Substitutions in a helical minibinder directed at an OspG kinase domain

The target, an OspG kinase domain-containing protein from Citrobacter youngae, had the sequence: MISLGKFLGGGWDGKVYEDKNHPGFVLKFSAAATAIDLKTEVELFNCYYGENSAVLLNEKTIRMKKISGIPLDEIEGKIFPANAIEKFNEMICKLGDNAIMHQDFHPGNILYDANKNTFNPIDFSNKYGIFFSESEDHPCFTSSADRKSAINKIDENNYIDYITFINDHIL

The starting binder, 68 residues long, had the sequence: MLTKKEKLKIVEDIYLFVFDTLNSIVKEIKENNGPEESRKMVYKVSKKFFPILQALGEILDEIEKLPD

The site combined helices and loops. The binder's first helix lay along target Ile36, Thr40, Glu43 and Leu44 and reached Asn98 and Ala99. Its second helix crossed target Asp97 and Met101 and met the loops bearing Tyr128 and Phe141.

All structures and outcomes described here were predictions from a structural model, plausible but unverified by experiment. Each trial altered the best design so far, called the parent, which stayed in place unless a variant improved on it.

1. The first trial put methionine in place of Asn23, a first-helix residue that only grazed target Glu43. Relative to the parent, the substitution seemed in the model to favor complex formation, and it was carried forward. Met23 rested against target Glu43 and Leu44, although binder Gln54 lost a hydrogen bond elsewhere. The longer, flexible side chain probably covered nonpolar surface beyond the reach of asparagine.

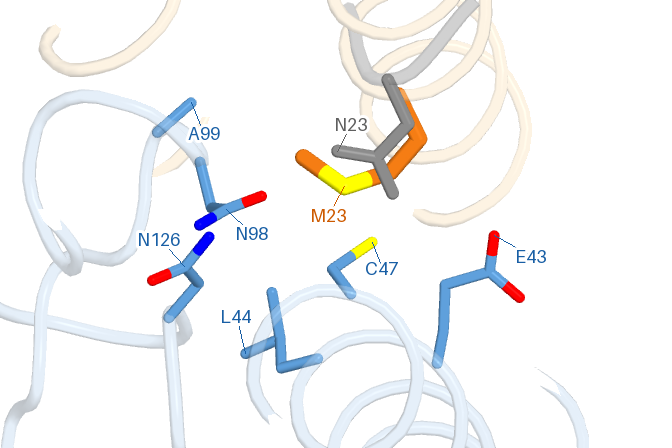
Methionine in place of Asn23 near target Glu43 and Leu44, with the old side chain gray, the new one orange and target residues blue. In every panel, a dashed line is a polar contact in that particular model; only those that persist from model to model count as bonds in the text.

2. Glutamine was put in place of Phe19, which lay against target Thr40, Glu43, Leu44 and Asn126, and leucine in place of Asp20, which formed a salt bridge with target Lys39. The variant was predicted to bind far more weakly than the parent. Gln19 retained only Thr40, and Leu20 found no lasting partner. Removing a well-enclosed aromatic ring was a likely cause, though the two substitutions were not separated.

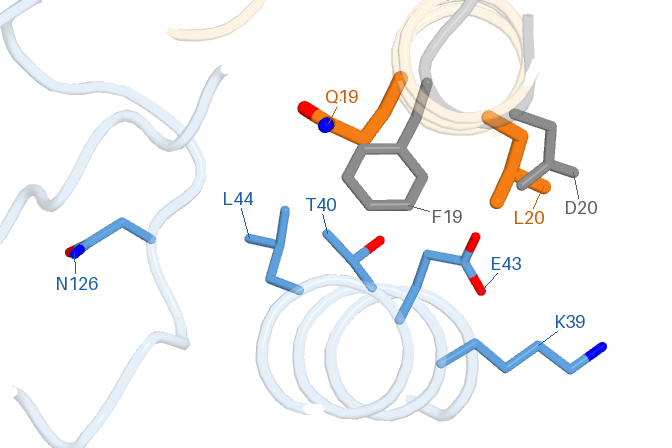
Glutamine in place of Phe19 and leucine in place of Asp20, with target Lys39, Thr40, Glu43 and Leu44.

3. Glutamate was tried in place of Leu16, which touched target Ile36 and Lys39 from the first helix. After this change, the target was expected to be bound less well than by the parent. Glu16 kept both contacts and formed a salt bridge with Lys39, but binder Glu12 left target Ile36 and binder Val26 left target Asn98. The new ion pair may have added little because Asp20 of this parent already engaged the same lysine.

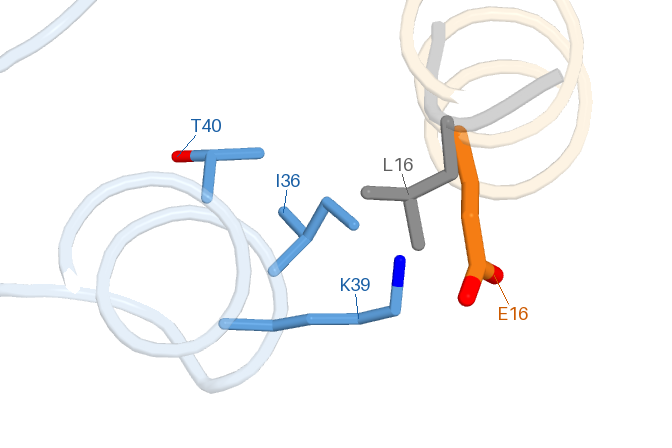
Glutamate in place of Leu16, with target Ile36, Lys39 and Thr40.

4. This trial placed histidine in place of Lys27, leucine in place of Tyr43 and tryptophan in place of Phe50. Lys27 had brushed target Glu51, Tyr43 had skimmed the loop bearing target Phe141, and Phe50 had sat against target Ala99, Met101 and Ile130. Together the substitutions appeared to disfavor the modelled complex strongly. His27 and Leu43 made no persistent contact, while Trp50 kept Met101 but exchanged its other partners for Gly129. The larger ring may have fitted poorly, but its share of the loss was unknown.

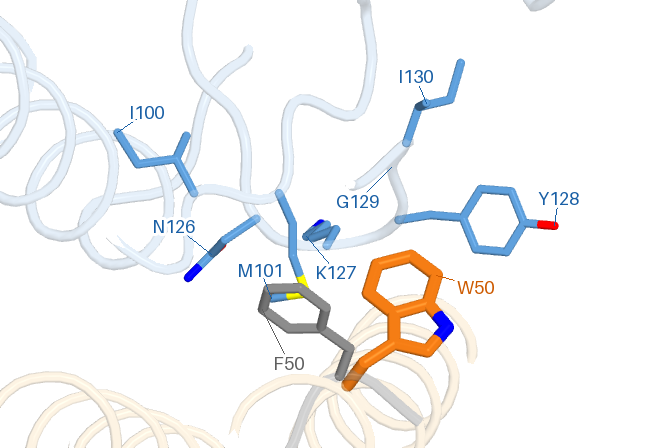
Tryptophan in place of Phe50, with target Met101, Gly129 and Ile130.

5. Arginine was introduced in place of both Tyr15 and Lys30. The tyrosine had touched target Ile36 and Lys127 and hydrogen-bonded to the backbone of Asn126 and Lys127, while the lysine had hydrogen-bonded to target Asn98. Predicted binding was far weaker than the parent's. The model could not place the variant reliably, so no new contacts could be assigned. Arginine can donate hydrogen bonds but may have been a poor substitute for a ring beside Ile36.

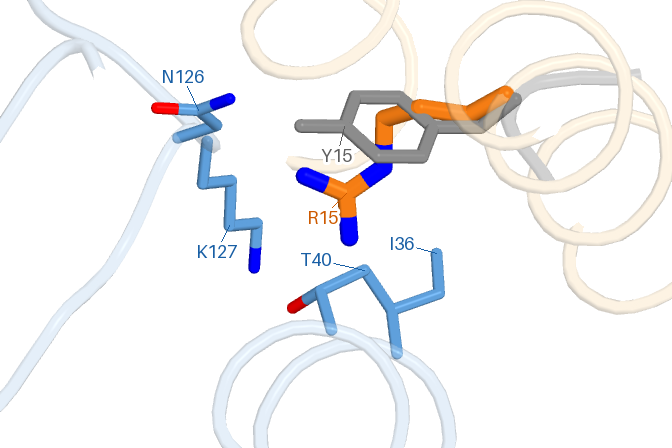
Arginine in place of Tyr15, overlaid on the parent's pose, with target Ile36, Asn126 and Lys127.

6. The second helix received threonine in place of Tyr43, which lightly touched target Ser133, Glu134 and Phe141, and serine in place of Asp61, which lay against target Tyr128 and hydrogen-bonded to it. The target was predicted to be held less well than by the parent. Thr43 lost touch with the target, Ser61 only grazed Tyr128, and binder Arg39 lost target Cys140 and Phe141. Both new side chains were probably too short to do the work of the old ones.

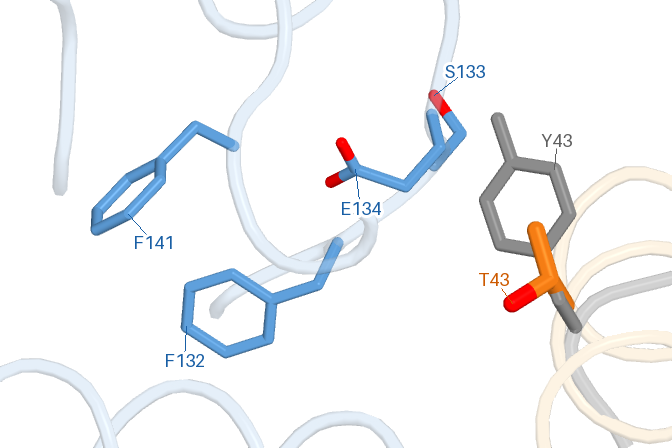
Threonine in place of Tyr43, with target Ser133, Glu134 and Phe141.

7. Arginine alone was tried in place of Tyr43, again at the edge of the target loop bearing Phe141. This seemed to leave predicted complex formation essentially unaffected, and the parent was retained. Arg43 formed a salt bridge with target Asp97, hydrogen-bonded to the backbone of Cys93 and touched Pro139. However, binder Arg39, one turn away, lost target Cys140 and Phe141, so the gains and losses plausibly cancelled.

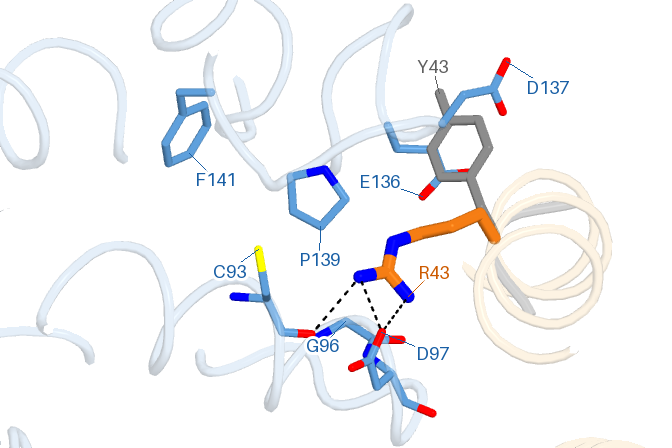
Arginine in place of Tyr43, with target Cys93, Asp97, Pro139 and Phe141.

8. Tyrosine was put in place of Asp20, the salt-bridge partner of target Lys39, and glutamate in place of Lys47, which just reached target Glu134. The variant was expected to bind more strongly than the parent, and both substitutions were carried forward. Tyr20 lay against target Glu43, while Glu47 only brushed target Phe132. Tyrosine may have helped by adding contact surface and removing a negative charge near Glu43, although neither substitution was tested alone.

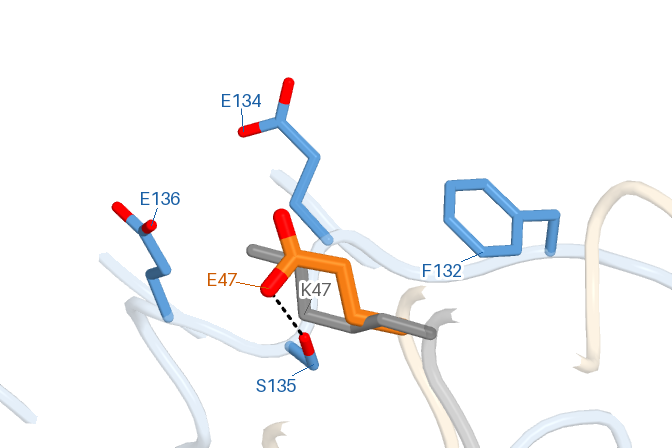
Glutamate in place of Lys47, with target Phe132 and Glu134.

9. Isoleucine was put in place of Leu22, which touched target Ala99, and asparagine in place of Gln54, which had no stable partner in this parent. Following these substitutions, the target was predicted to be bound less well. Asn54 met target Tyr128 and hydrogen-bonded to the backbone of Gly129, but Ile22 lost Ala99. Isoleucine branches closer to the backbone than leucine does, and its lost contact may have outweighed the new hydrogen bond.

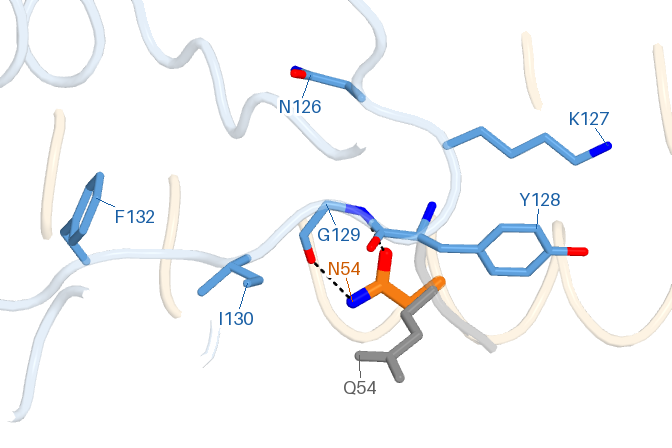
Asparagine in place of Gln54, with target Tyr128 and Gly129.

10. The variant carried methionine in place of Lys30, lysine in place of Arg39 and valine in place of Leu60. Lys30 had hydrogen-bonded to target Asn98, Arg39 had paired with target Asp97 and bonded to the backbone of Cys140, and Leu60 had grazed target Ile36. In the model, the combination seemed to disfavor complex formation heavily, and no dependable binding arrangement emerged. Methionine could not donate the hydrogen bond, and lysine may have been unable to span two partners as arginine's broad guanidinium group had.

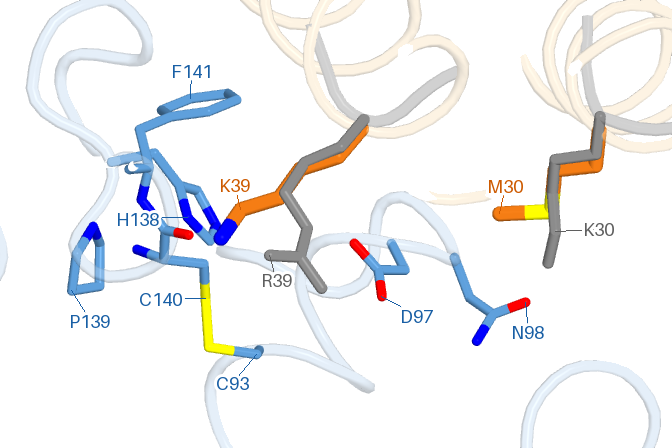
Lysine in place of Arg39 and methionine in place of Lys30, overlaid on the parent's pose, with target Asp97, Asn98 and Cys140.

11. Valine was tried in place of Leu16, beside target Ile36 and Lys39, with serine in place of Lys30, the partner of target Asn98. The variant was predicted to show much weaker binding than the parent, and its position on the target was uncertain. Both side chains became shorter, which may have loosened the first helix at two widely separated points.

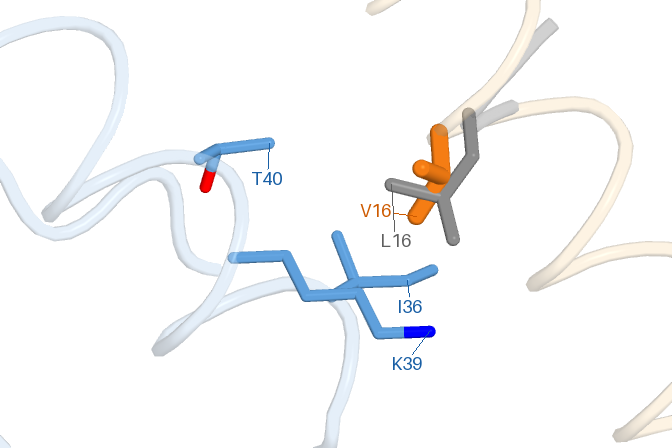
Valine in place of Leu16, overlaid on the parent's pose, with target Ile36, Lys39 and Thr40.

12. Proline was put in place of Tyr15, isoleucine in place of Val26 and leucine in place of Gln54. Tyr15 had touched target Ile36, Val26 had touched target Asn98, and Gln54 had lacked a regular partner. The target was expected to be bound far less well than by the parent, and the model settled on no trustworthy complex. Proline was the likeliest cause, since it removed the aromatic ring and tends to break helices.

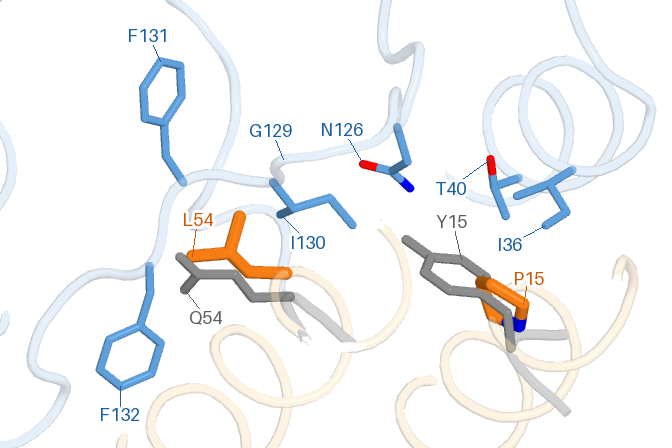
Proline in place of Tyr15 and leucine in place of Gln54, overlaid on the parent's pose, with target Ile36, Asn126 and Gly129.

13. This trial combined isoleucine in place of Lys30, phenylalanine in place of Tyr43 and glycine in place of Glu47. These residues had, respectively, hydrogen-bonded to target Asn98, rested on target His138 and Phe141, and brushed target Phe132. The changes seemed to disfavor the predicted complex greatly, leaving its geometry unresolved. Isoleucine could not replace the hydrogen bond and glycine may have destabilized the second helix, so little could be concluded about the tyrosine hydroxyl.

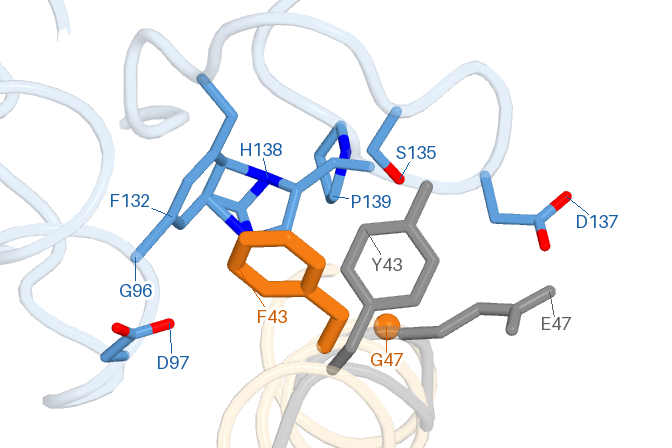
Phenylalanine in place of Tyr43 and glycine in place of Glu47, with target Phe132, His138 and Pro139.

14. Lysine was put in place of Glu12, which touched target Ile36, along with leucine in place of Pro51 and arginine in place of Gln54, neither of which had a firm target contact. The variant was predicted to bind more weakly than the parent. Lys12 still touched Ile36, Leu51 remained unengaged, and Arg54 skimmed target Tyr128. These contacts did not explain the decline.

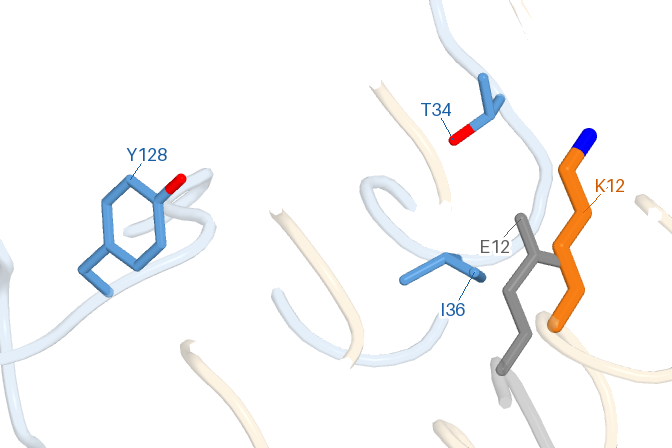
Lysine in place of Glu12, with target Thr34, Ile36 and Tyr128.

15. Glutamate was put in place of Leu16, isoleucine in place of Val42 and threonine in place of Leu60. Leu16 had touched target Ile36 and Lys39, Val42 had touched target Ala99, and Leu60 had grazed Ile36. The target was predicted to be bound better than by the parent, and all three were carried forward. Glu16 kept Ile36 and formed a salt bridge with Lys39, Ile42 reached target Asp97 as well as Ala99, and Thr60 brushed target Lys127. Binder Lys30 also gained a hydrogen bond to the Asp97 backbone. Glu16 had been unfavorable in trial 3, but with Asp20 gone it may have had the lysine to itself. Alternatively, the other substitutions may have outweighed a continuing cost.

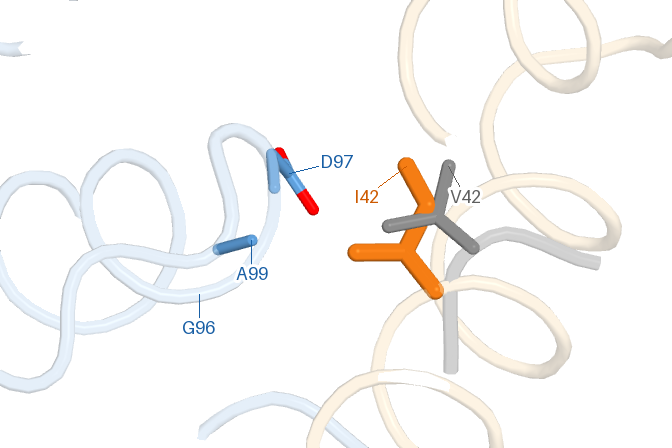
Isoleucine in place of Val42, with target Gly96, Asp97 and Ala99.

16. Asparagine was tried in place of Arg39 and tryptophan in place of Asp61. The arginine had touched target Cys93, Cys140 and Phe141, paired with Asp97 and bonded to the Cys140 backbone, while the aspartate had hydrogen-bonded to target Tyr128. The pair seemed to disfavor complex formation sharply in the model, which gave no reliable placement. Asparagine lacked arginine's charge and reach, and tryptophan may have crowded Tyr128.

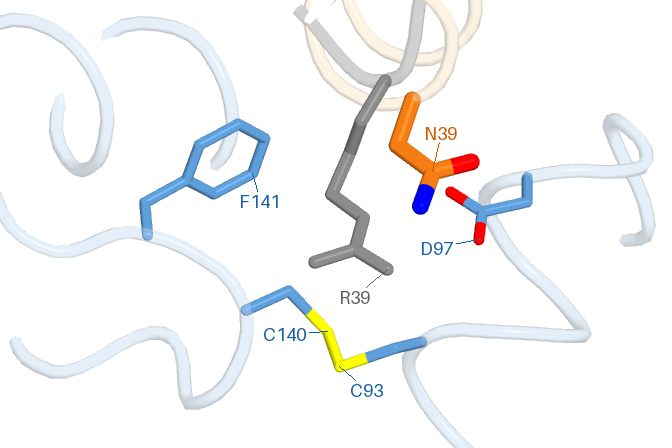
Asparagine in place of Arg39, overlaid on the parent's pose, with target Cys93, Asp97, Cys140 and Phe141.

17. The variant had aspartate in place of Glu12, lysine in place of Glu16 and arginine in place of Tyr43. Both glutamates had touched target Ile36, with Glu16 also pairing with Lys39, and Tyr43 had lain among target Gly96, His138, Phe141, Ala150 and Lys153. Binding was expected to be far weaker than the parent's, and the complex was poorly defined. Lys16 would probably have repelled target Lys39. Arg43, neutral in trial 7, may also have cost more here because the tyrosine had become more extensively engaged.

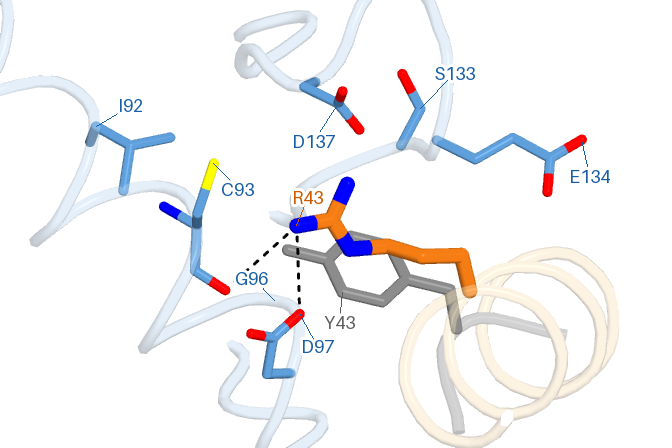
Arginine in place of Tyr43, with target Cys93, Gly96 and Asp97.

18. Tyrosine was put in place of Leu53, a second-helix residue in slight contact with target Asn126 and Lys127. The target was predicted to be bound less well than by the parent. Tyr53 pressed against target Met101 and Asn126, and binder Glu12 gained a hydrogen bond to target Thr34. However, binder Tyr43 lost target His138 and Phe141, and binder Arg39 lost its bond to target Cys140. The bulkier ring may have shifted the helix away from that loop.

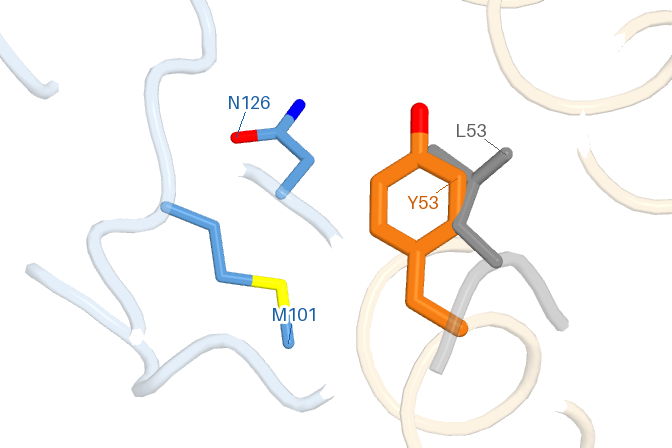
Tyrosine in place of Leu53, with target Met101 and Asn126.

19. Aspartate was put in place of Glu16, serine in place of Glu47 and proline in place of Leu53. Glu16 had engaged target Ile36 and Lys39, Glu47 had grazed target Phe131, Ser149 and Lys153, and Leu53 had brushed target Asn126 and Lys127. The substitutions seemed to disfavor the computed complex strongly, and no credible arrangement was found. Proline probably distorted the second helix, and the shorter aspartate may have reached Lys39 less easily.

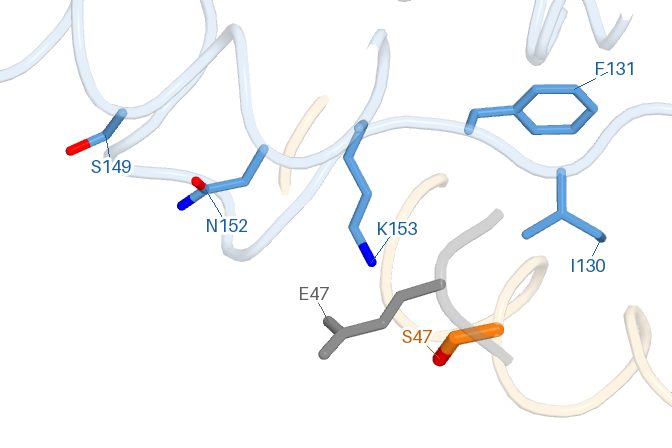
Serine in place of Glu47, with target Phe131, Ser149 and Lys153.

The best design overall was the variant from trial 15, with the sequence: MLTKKEKLKIVEDIYEFVFYTLMSIVKEIKENNGPEESRKMIYKVSEKFFPILQALGEITDEIEKLPD

It differed from the start at Glu16, Tyr20, Met23, Ile42, Glu47 and Thr60. It was predicted to bind far better than the starting binder, and its interface was modelled with confidence.

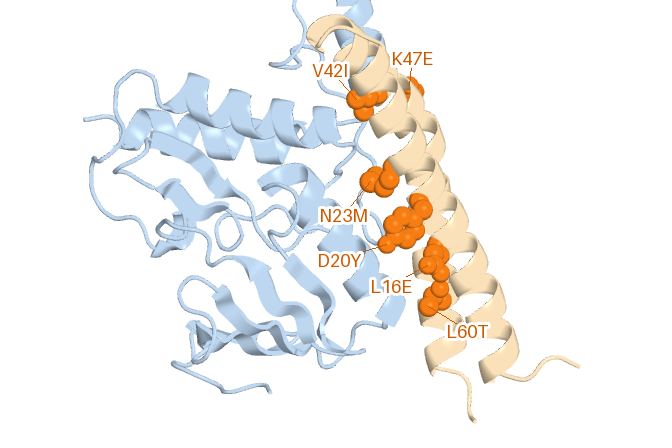
The final complex, with the target pale blue, the binder pale orange and the side chains that differ from the start as orange spheres.

On the first helix, the predictions favored large, uncharged side chains over target Thr40, Glu43 and Leu44, supplied by Phe19, Tyr20 and Met23. Of these, only methionine was shown to help by itself. Binder Tyr15 lay beside target Lys127, and Glu16 answered target Lys39, though it was favored only in a design lacking Asp20. Around target Ala99 and Met101, the preferred side chains were nonpolar ones of suitable shape: Leu22, Ile42 and Phe50.

The favored polar anchors were binder Lys30 at target Asp97 and Asn98, Arg39 between target Asp97 and Cys140, and Asp61 at target Tyr128, with binder Lys40 also pairing with target Asp146. Every variant that replaced Tyr15, Lys30 or Arg39 fared far worse in the model, although each carried other substitutions too. Position 43 seemed to need a long or large side chain, with tyrosine retained against target His138 and Phe141.

The predictions argued against shortening these anchors, introducing proline or glycine into the helices, placing positive charge opposite target Lys39, and adding bulk at binder positions 50 and 53. New contacts were not favored when they came at the expense of those already made by Arg39 of the binder.